Student: The target is a CsbD family protein from an unclassified Hahella.

Target sequence: MTPQQQTQSASIDAIKGKWNQHVGAAKVAWGKLTEDEILKSEGNAQKLAGLVQERYALTRDEADEQVKGFLDKCKS

Starting nanobody, numbered sequentially along its chain: QVQLQESGGGLVQPGGSLRLSCAASGTDISNQFLGWYRQAPGKERELVASINGLDITYYAESVEGRFTISRDNVKNTLYLQMNSLKPEDTAMYYCRDFDEESWGQGTQVTVSS

Predicted structure:
């Protein structure tokens, strides 16, 4: 395992480990998403972007930028 | 009943600026996912900018760095500040509330020398 892989893995694990704490914020960001489907995404960027894209009829690029911005706030 | 009313459009020369307003009634927009679309004649309506319930913004590549979306929760109003306008920005601009699935009637922006 390289140092970069270890750093990325620890960062991903930290978001997943605290995802329950961010579900309320995600519900505020995207009111059409249900709490259950937000929980099931487990903070995975691709899953969350797919939900946002589908529920709001956005392009994938639009959804990806929304999710990137949200997950960046979650690192704080 | 949710109503969205746009204003602030008009005729402007290239390089000019306009600020569009979208006054909302029947809903509180403070934490809502909102956006501005535009539609030029013969083209599909396209998303220009959006702002979600946490104020996370998105901009179409064609307007990045020139347009700024914002909201005023006291006035219950969404804005689009449009700088460095180009003839290609000529379109009818529509306010959208994604959570209420509501549209405004539109305001015309014409950029012409």
């Amino acid at each position: 395992m390289t140092p970069q892989q270890q750093t990325q893995s620890a960062s991903i694990d930290a978001i997943k480990g605290k995802w329950n704490q961010h579900v309320g914020a995600a519900k505020v960001a995207w009111g059409k998403l249900t709490e259950d489907e937000i929980l099931k995404s487990e903070g995975n960027a691709q899953k969350l972007a797919g939900l946002v894209q589908e529920r709001y009829a956005l392009t994938r690029d639009e959804a990806d930028e929304q999710v990137k911005g949200f997950l960046d706030k979650c690192k704080s | 009943q949710v109503q969205l009313q746009e204003s602030g459009g008009g005729l402007v020369q290239p390089g000019g600026s306009l600020r569009l307003s979208c006054a909302a009634s029947g809903t509180d927009i403070s934490n809502q996912f909102l956006g501005w679309y535009r539609q030029a004649p013969g083209k599909e309506r396209e998303l220009v900018a959006s702002i979600n319930g946490l104020d996370i913004t998105y901009y179409a590549e064609s307007v990045e760095g020139r347009f700024t979306i914002s909201r005023d929760n006291v006035k219950n109003t969404l804005y689009l500040q449009m700088n460095s306008l180009k003839p290609e920005d000529t379109a009818m601009y529509y306010c959208r509330d994604f959570d209420e699935e509501s549209w405004g009637q539109g305001t015309q922006v014409t950029v012409s020398s």

Tutor: All structures and effects on binding here are computed, not measured, and may be mistaken.

Student: What does p.Leu54Trp do to the nanobody?

Tutor: The modelled interaction gets stronger, so this becomes the working design. Leu54, in CDR2, lies against the target's Ala25, Val28, Ala29 and Phe70. Tryptophan keeps those contacts, reaches Lys73 and Cys74, and adds a backbone hydrogen bond with Lys73. Its broad ring probably covers this largely nonpolar helical surface more fully.

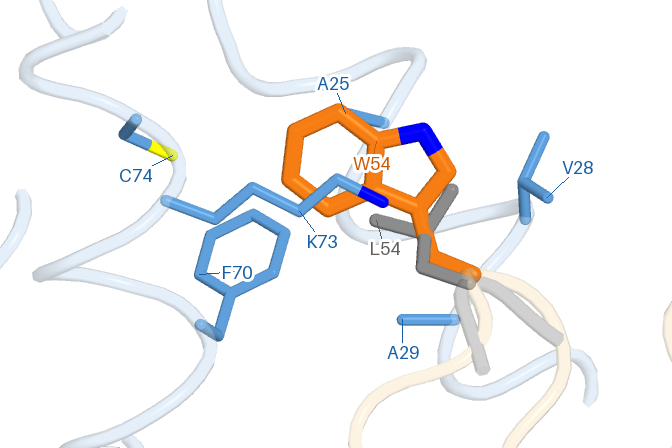
p.Leu54Trp near Ala25, Val28, Ala29, Phe70, Lys73 and Cys74, with the old side chain gray, the new one orange and target residues blue. Dashes in these pictures mark polar contacts in a single prediction; the discussion ignores those that don't recur across predictions.

Student: Next is p.Glu101Asp, in CDR3.

Tutor: Predicted binding is about the same, so Glu101 stays. Both acids form a salt bridge with the target's Lys32, suggesting that charge matters more than length.

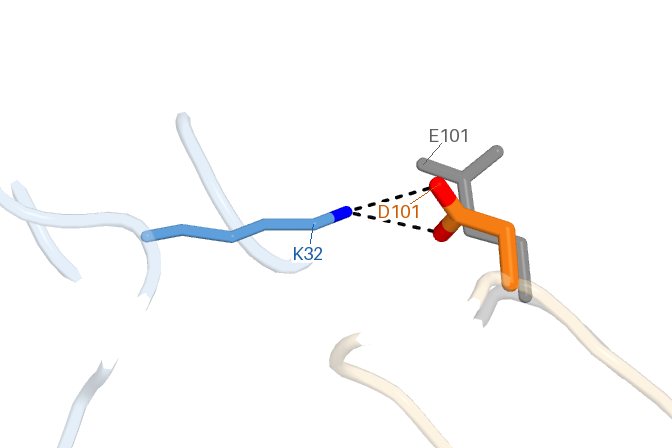
p.Glu101Asp beside the target's Lys32.

Student: What about p.Phe33Trp + p.Gly53Ala?

Tutor: That is expected to be a far weaker binder, with no reliable placement on the target. In the working design, CDR1's Phe33 nestles among target Trp30, Tyr56, Leu58 and Gln66, while CDR2's Gly53 hydrogen-bonds to target Ala29, backbone to backbone. Either enlargement could crowd the interface.

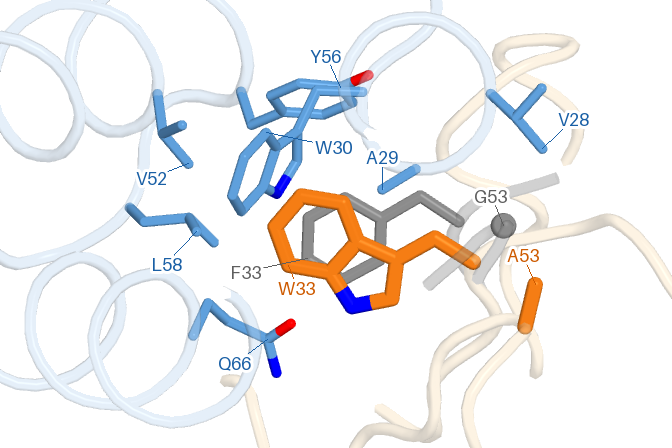
p.Phe33Trp + p.Gly53Ala, with target residues including Ala29, Trp30, Tyr56 and Leu58.

Student: And p.Gly53Leu + p.Asp99Asn?

Tutor: The modelled interaction gets much weaker, and the binding position is uncertain. Leucine may obstruct the close approach to target Ala29. Asparagine removes the charge from CDR3's Asp99, which hydrogen-bonds to target Tyr56. This round cannot separate the two effects.

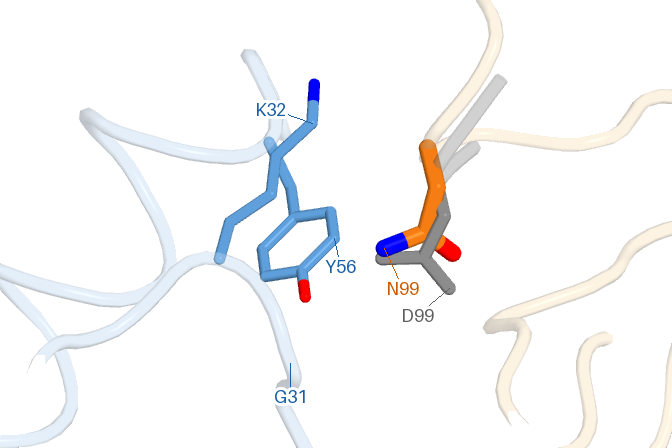
p.Asp99Asn laid onto the earlier design's pose, near target Gly31, Lys32 and Tyr56.

Student: How does p.Trp54Phe + p.Glu101Gly fare?

Tutor: It is expected to be a weaker binder. The smaller ring keeps the backbone bond with target Lys73 but loses Val28 and Cys74, and glycine gives up the salt bridge to Lys32. Either loss could contribute, and both changes are dropped.

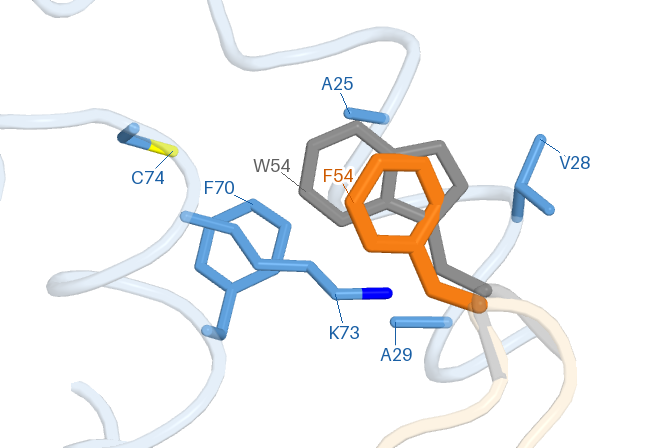
p.Trp54Phe among target Ala25, Val28, Ala29, Phe70, Lys73 and Cys74.

Student: What happens with p.Asp28Thr?

Tutor: The modelled interaction is essentially unchanged. Neither residue at this CDR1 position makes lasting contact with the target, and the working design keeps Asp28.

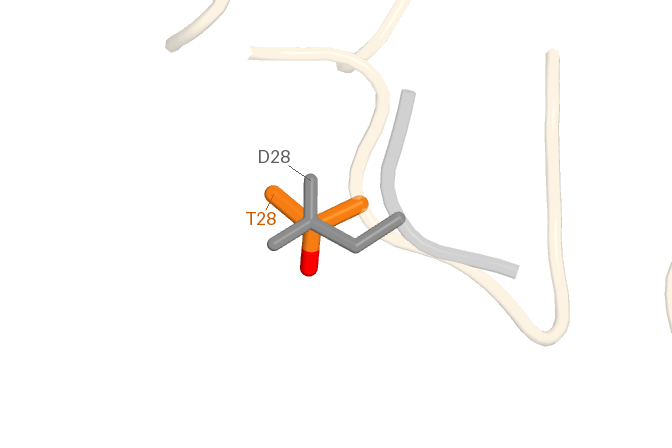
p.Asp28Thr, with no target residue close enough to draw.

Student: Then p.Phe33Tyr + p.Ser50Tyr?

Tutor: A far weaker binder is expected, without a dependable bound structure. Ser50, in CDR2, only grazes target Gln66, which Phe33 also touches. A large ring at 50 or an added hydroxyl at 33 might overfill that space.

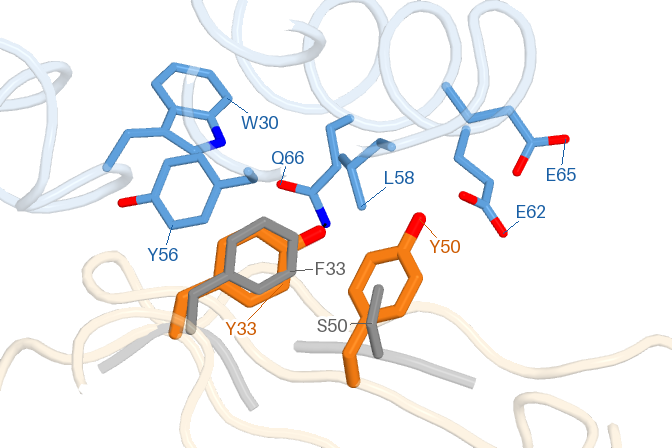
p.Phe33Tyr + p.Ser50Tyr near target Trp30, Tyr56, Leu58, Glu62, Glu65 and Gln66.

Student: What comes of p.Trp54Gly + p.Asp99Glu?

Tutor: Predicted binding holds roughly level, so neither is adopted. Glycine loses all the ring's packing but retains the backbone bond with target Lys73. Glu99 keeps the bond to target Tyr56, rests against it and Gly31, and adds hydrogen bonds to the backbone of Gly31 and Lys32, while the binder's Phe98 loses its bond to Lys32. Gains at 99 may offset losses at 54, though neither is isolated.

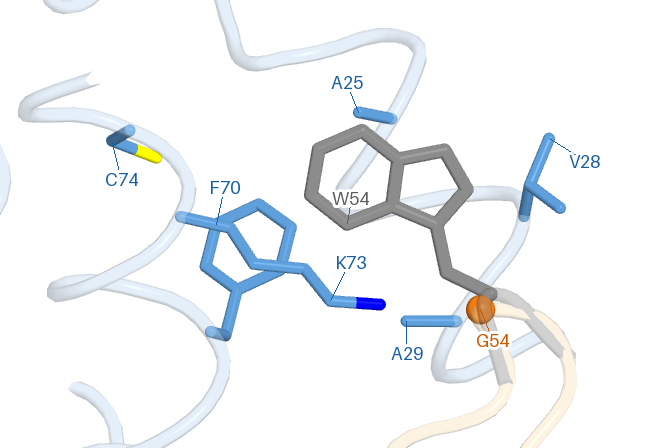
p.Trp54Gly facing target Ala25, Val28, Ala29, Phe70, Lys73 and Cys74.

Student: And p.Gln32Lys, in the binder's CDR1?

Tutor: The modelled interaction hardly shifts, and Gln32 stays. Neither side chain engages the target steadily. Hydrogen bonds from binder Asn52 to target Gln66 and from binder Phe98 to target Lys32 disappear, and the contacts don't explain why that costs so little.

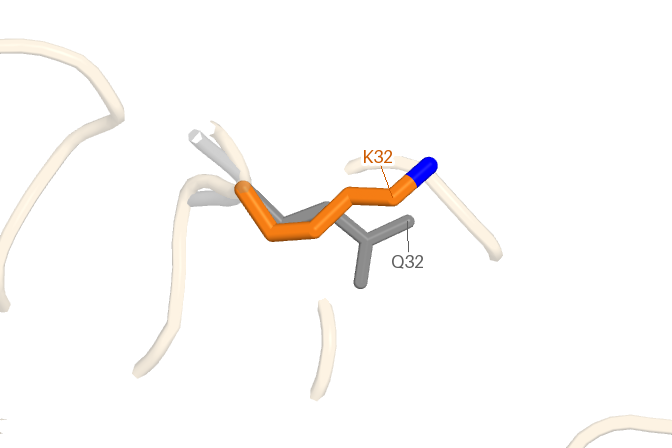
p.Gln32Lys, with no target residue within drawing range.

Student: How about p.Asp99Met?

Tutor: The modelled interaction gets weaker, so Asp99 remains. Methionine touches target Gly31 but gives up the hydrogen bond to Tyr56, and the binder's Trp54 loses contact with Val28. The tyrosine's hydroxyl probably prefers a polar partner.

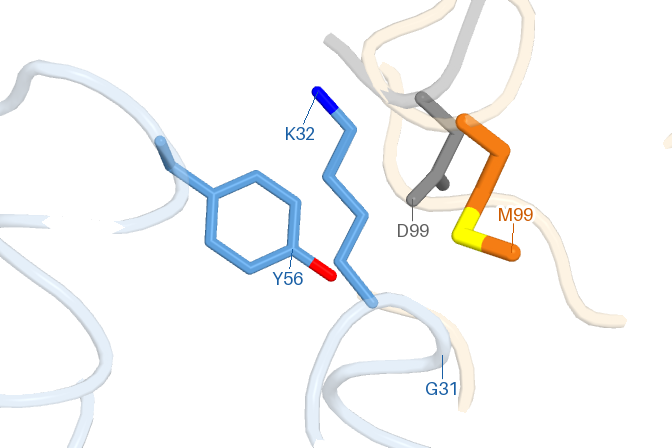
p.Asp99Met near target Gly31, Lys32 and Tyr56.

Student: What does p.Gly53Thr do?

Tutor: It is expected to be a much weaker binder, with no trustworthy docking position. Every replacement of Gly53 has fared this way, and here it is the sole change. Glycine probably allows the tight approach or backbone shape needed to bond with target Ala29.

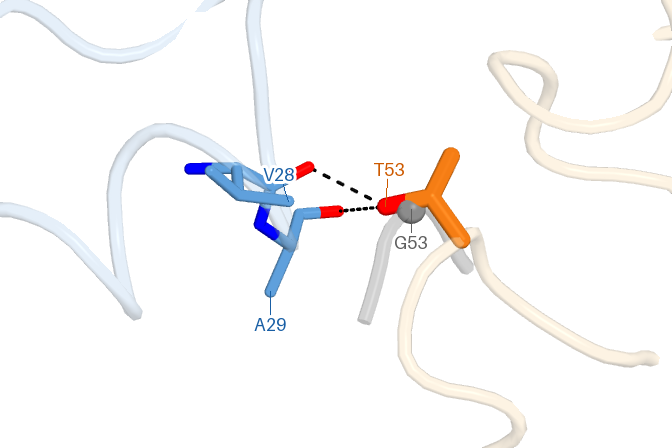
p.Gly53Thr beside target Val28 and Ala29.

Student: And p.Ile56Leu, in CDR2?

Tutor: This makes for a weaker predicted binder, and it is set aside. Ile56 sits against Gly69, Phe70 and Lys73 on a target helix. Leucine misses Lys73, and the binder's Trp54 loses Cys74. The two side chains are equal in size, so the position of the branch seems to matter.

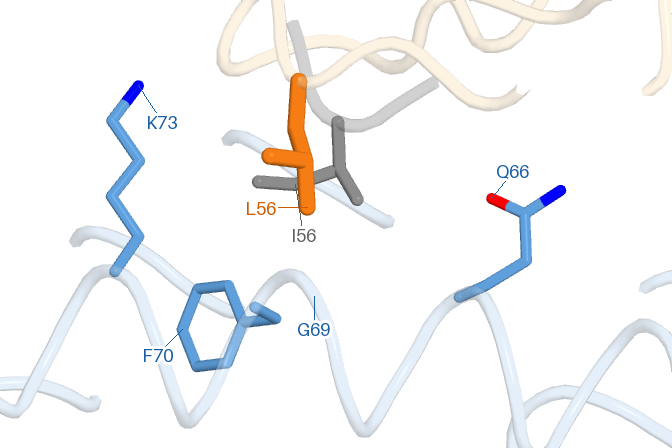
p.Ile56Leu against target Gln66, Gly69, Phe70 and Lys73.

Student: What follows from p.Phe98Tyr?

Tutor: The modelled interaction gets stronger, and Tyr98 joins the working design. Both rings at this CDR3 position contact target Tyr56 and Leu58, with a backbone hydrogen bond to Lys32. The new bond is elsewhere, between binder Ser50 and target Glu62, so the benefit may be indirect.

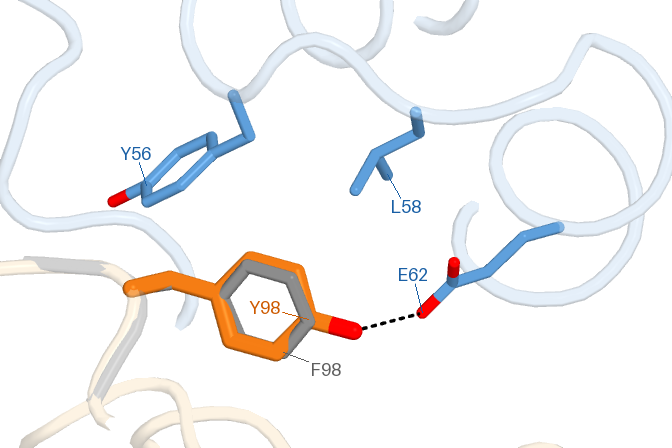
p.Phe98Tyr near target Tyr56, Leu58 and Glu62.

Student: And p.Asp28Thr + p.Tyr98Leu?

Tutor: This is expected to be a stronger binder, and both changes carry forward. Thr28 still makes no lasting target contact. Leu98 keeps the backbone bond to target Lys32 and the contact with Tyr56, but loses Leu58. Thr28 alone made little difference earlier, which hints at leucine, although the contacts don't explain the gain.

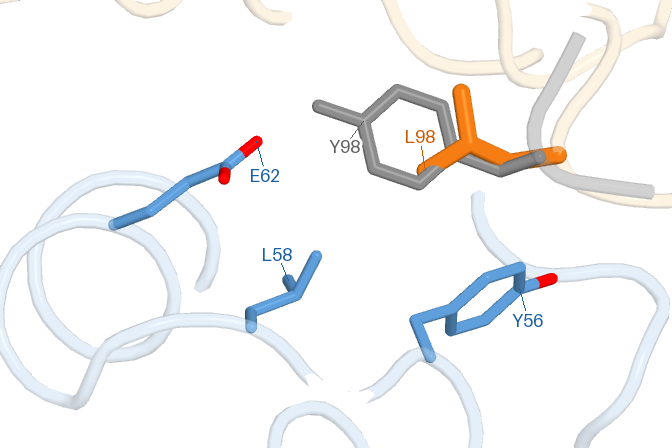
p.Tyr98Leu near target Tyr56, Leu58 and Glu62.

Student: How does p.Asn52Ser do, in CDR2?

Tutor: Expected binding stays about level, so Asn52 is retained. Serine still touches target Ala29 and hydrogen-bonds to Gln66, though it no longer packs against Gln66 and the binder's Ile56 loses Lys73. A smaller polar residue apparently suffices.

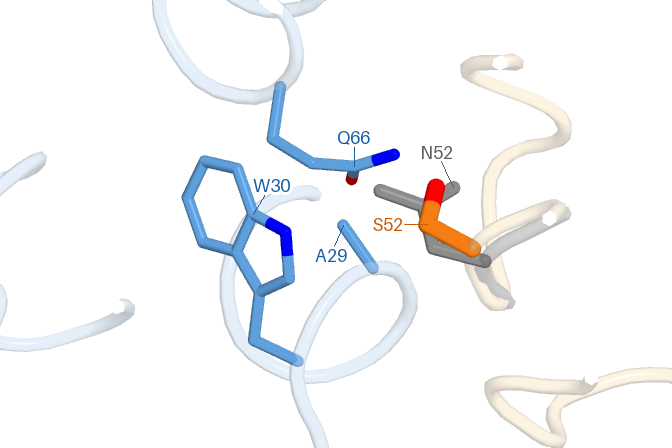
p.Asn52Ser near target Ala29, Trp30 and Gln66.

Student: What about p.Glu101Phe?

Tutor: The modelled interaction gets weaker, and Glu101 stays. Glutamate lies along target Lys32 and pairs with its charge, whereas phenylalanine finds no steady partner. Together with the aspartate and glycine variants, this suggests a preference for an acid.

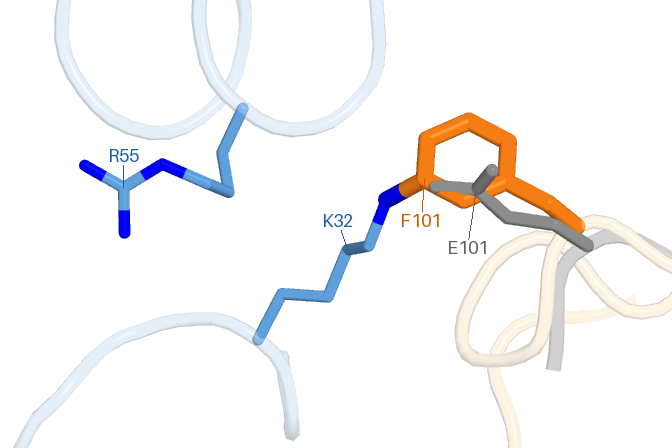
p.Glu101Phe near target Lys32 and Arg55.

Student: And p.Phe33Pro + p.Trp54Thr?

Tutor: That is expected to be a far weaker binder, and its placement is unreliable, so it is discarded. It removes the ring beside target Trp30 and Tyr56 and the one beside Ala25 and Phe70. Proline might also distort CDR1, but neither change can be singled out.

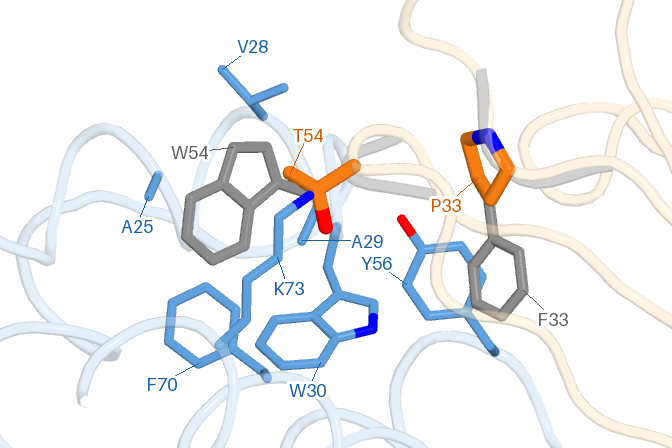
p.Phe33Pro + p.Trp54Thr laid onto the earlier design's pose, with target residues including Ala25, Trp30, Tyr56 and Phe70.

Student: Which design comes out best overall?

Tutor: The one carrying p.Asp28Thr + p.Leu54Trp + p.Phe98Leu. It is expected to be a far stronger binder than the start, and its interface is confidently modelled.

Its sequence is: QVQLQESGGGLVQPGGSLRLSCAASGTTISNQFLGWYRQAPGKERELVASINGWDITYYAESVEGRFTISRDNVKNTLYLQMNSLKPEDTAMYYCRDLDEESWGQGTQVTVSS

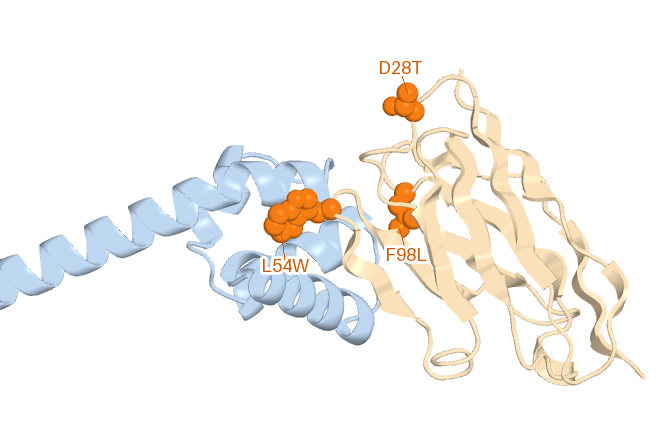
The final complex, with the target pale blue, the binder pale orange and side chains that differ from the start as orange spheres.

Student: So what does this target want from a binder?

Tutor: The predictions favor nonpolar cover for its helices: binder Trp54 across the patch around target Ala29 and Phe70, and Ile56 beside Gly69. Trp54 improves on leucine, although glycine is tolerated alongside Glu99. They favor keeping Gly53 against target Ala29 and Phe33 among Trp30, Tyr56 and Leu58, though Phe33 was never changed alone. Position 98 needs no aromatic ring, since the best design has leucine beside target Tyr56.

Among the binder's polar contacts, they favor an acid at 101 for target Lys32, a hydrogen-bonding residue such as Asp99 for Tyr56, and asparagine or serine at 52 for Gln66. Ser50 bonds to target Glu62, which framework Leu47 and CDR2's Tyr58 also touch. They argue against adding a side chain at 53, enlarging 33 and 50 together, using leucine at 56, or replacing the acids at 99 and 101 with nonpolar residues.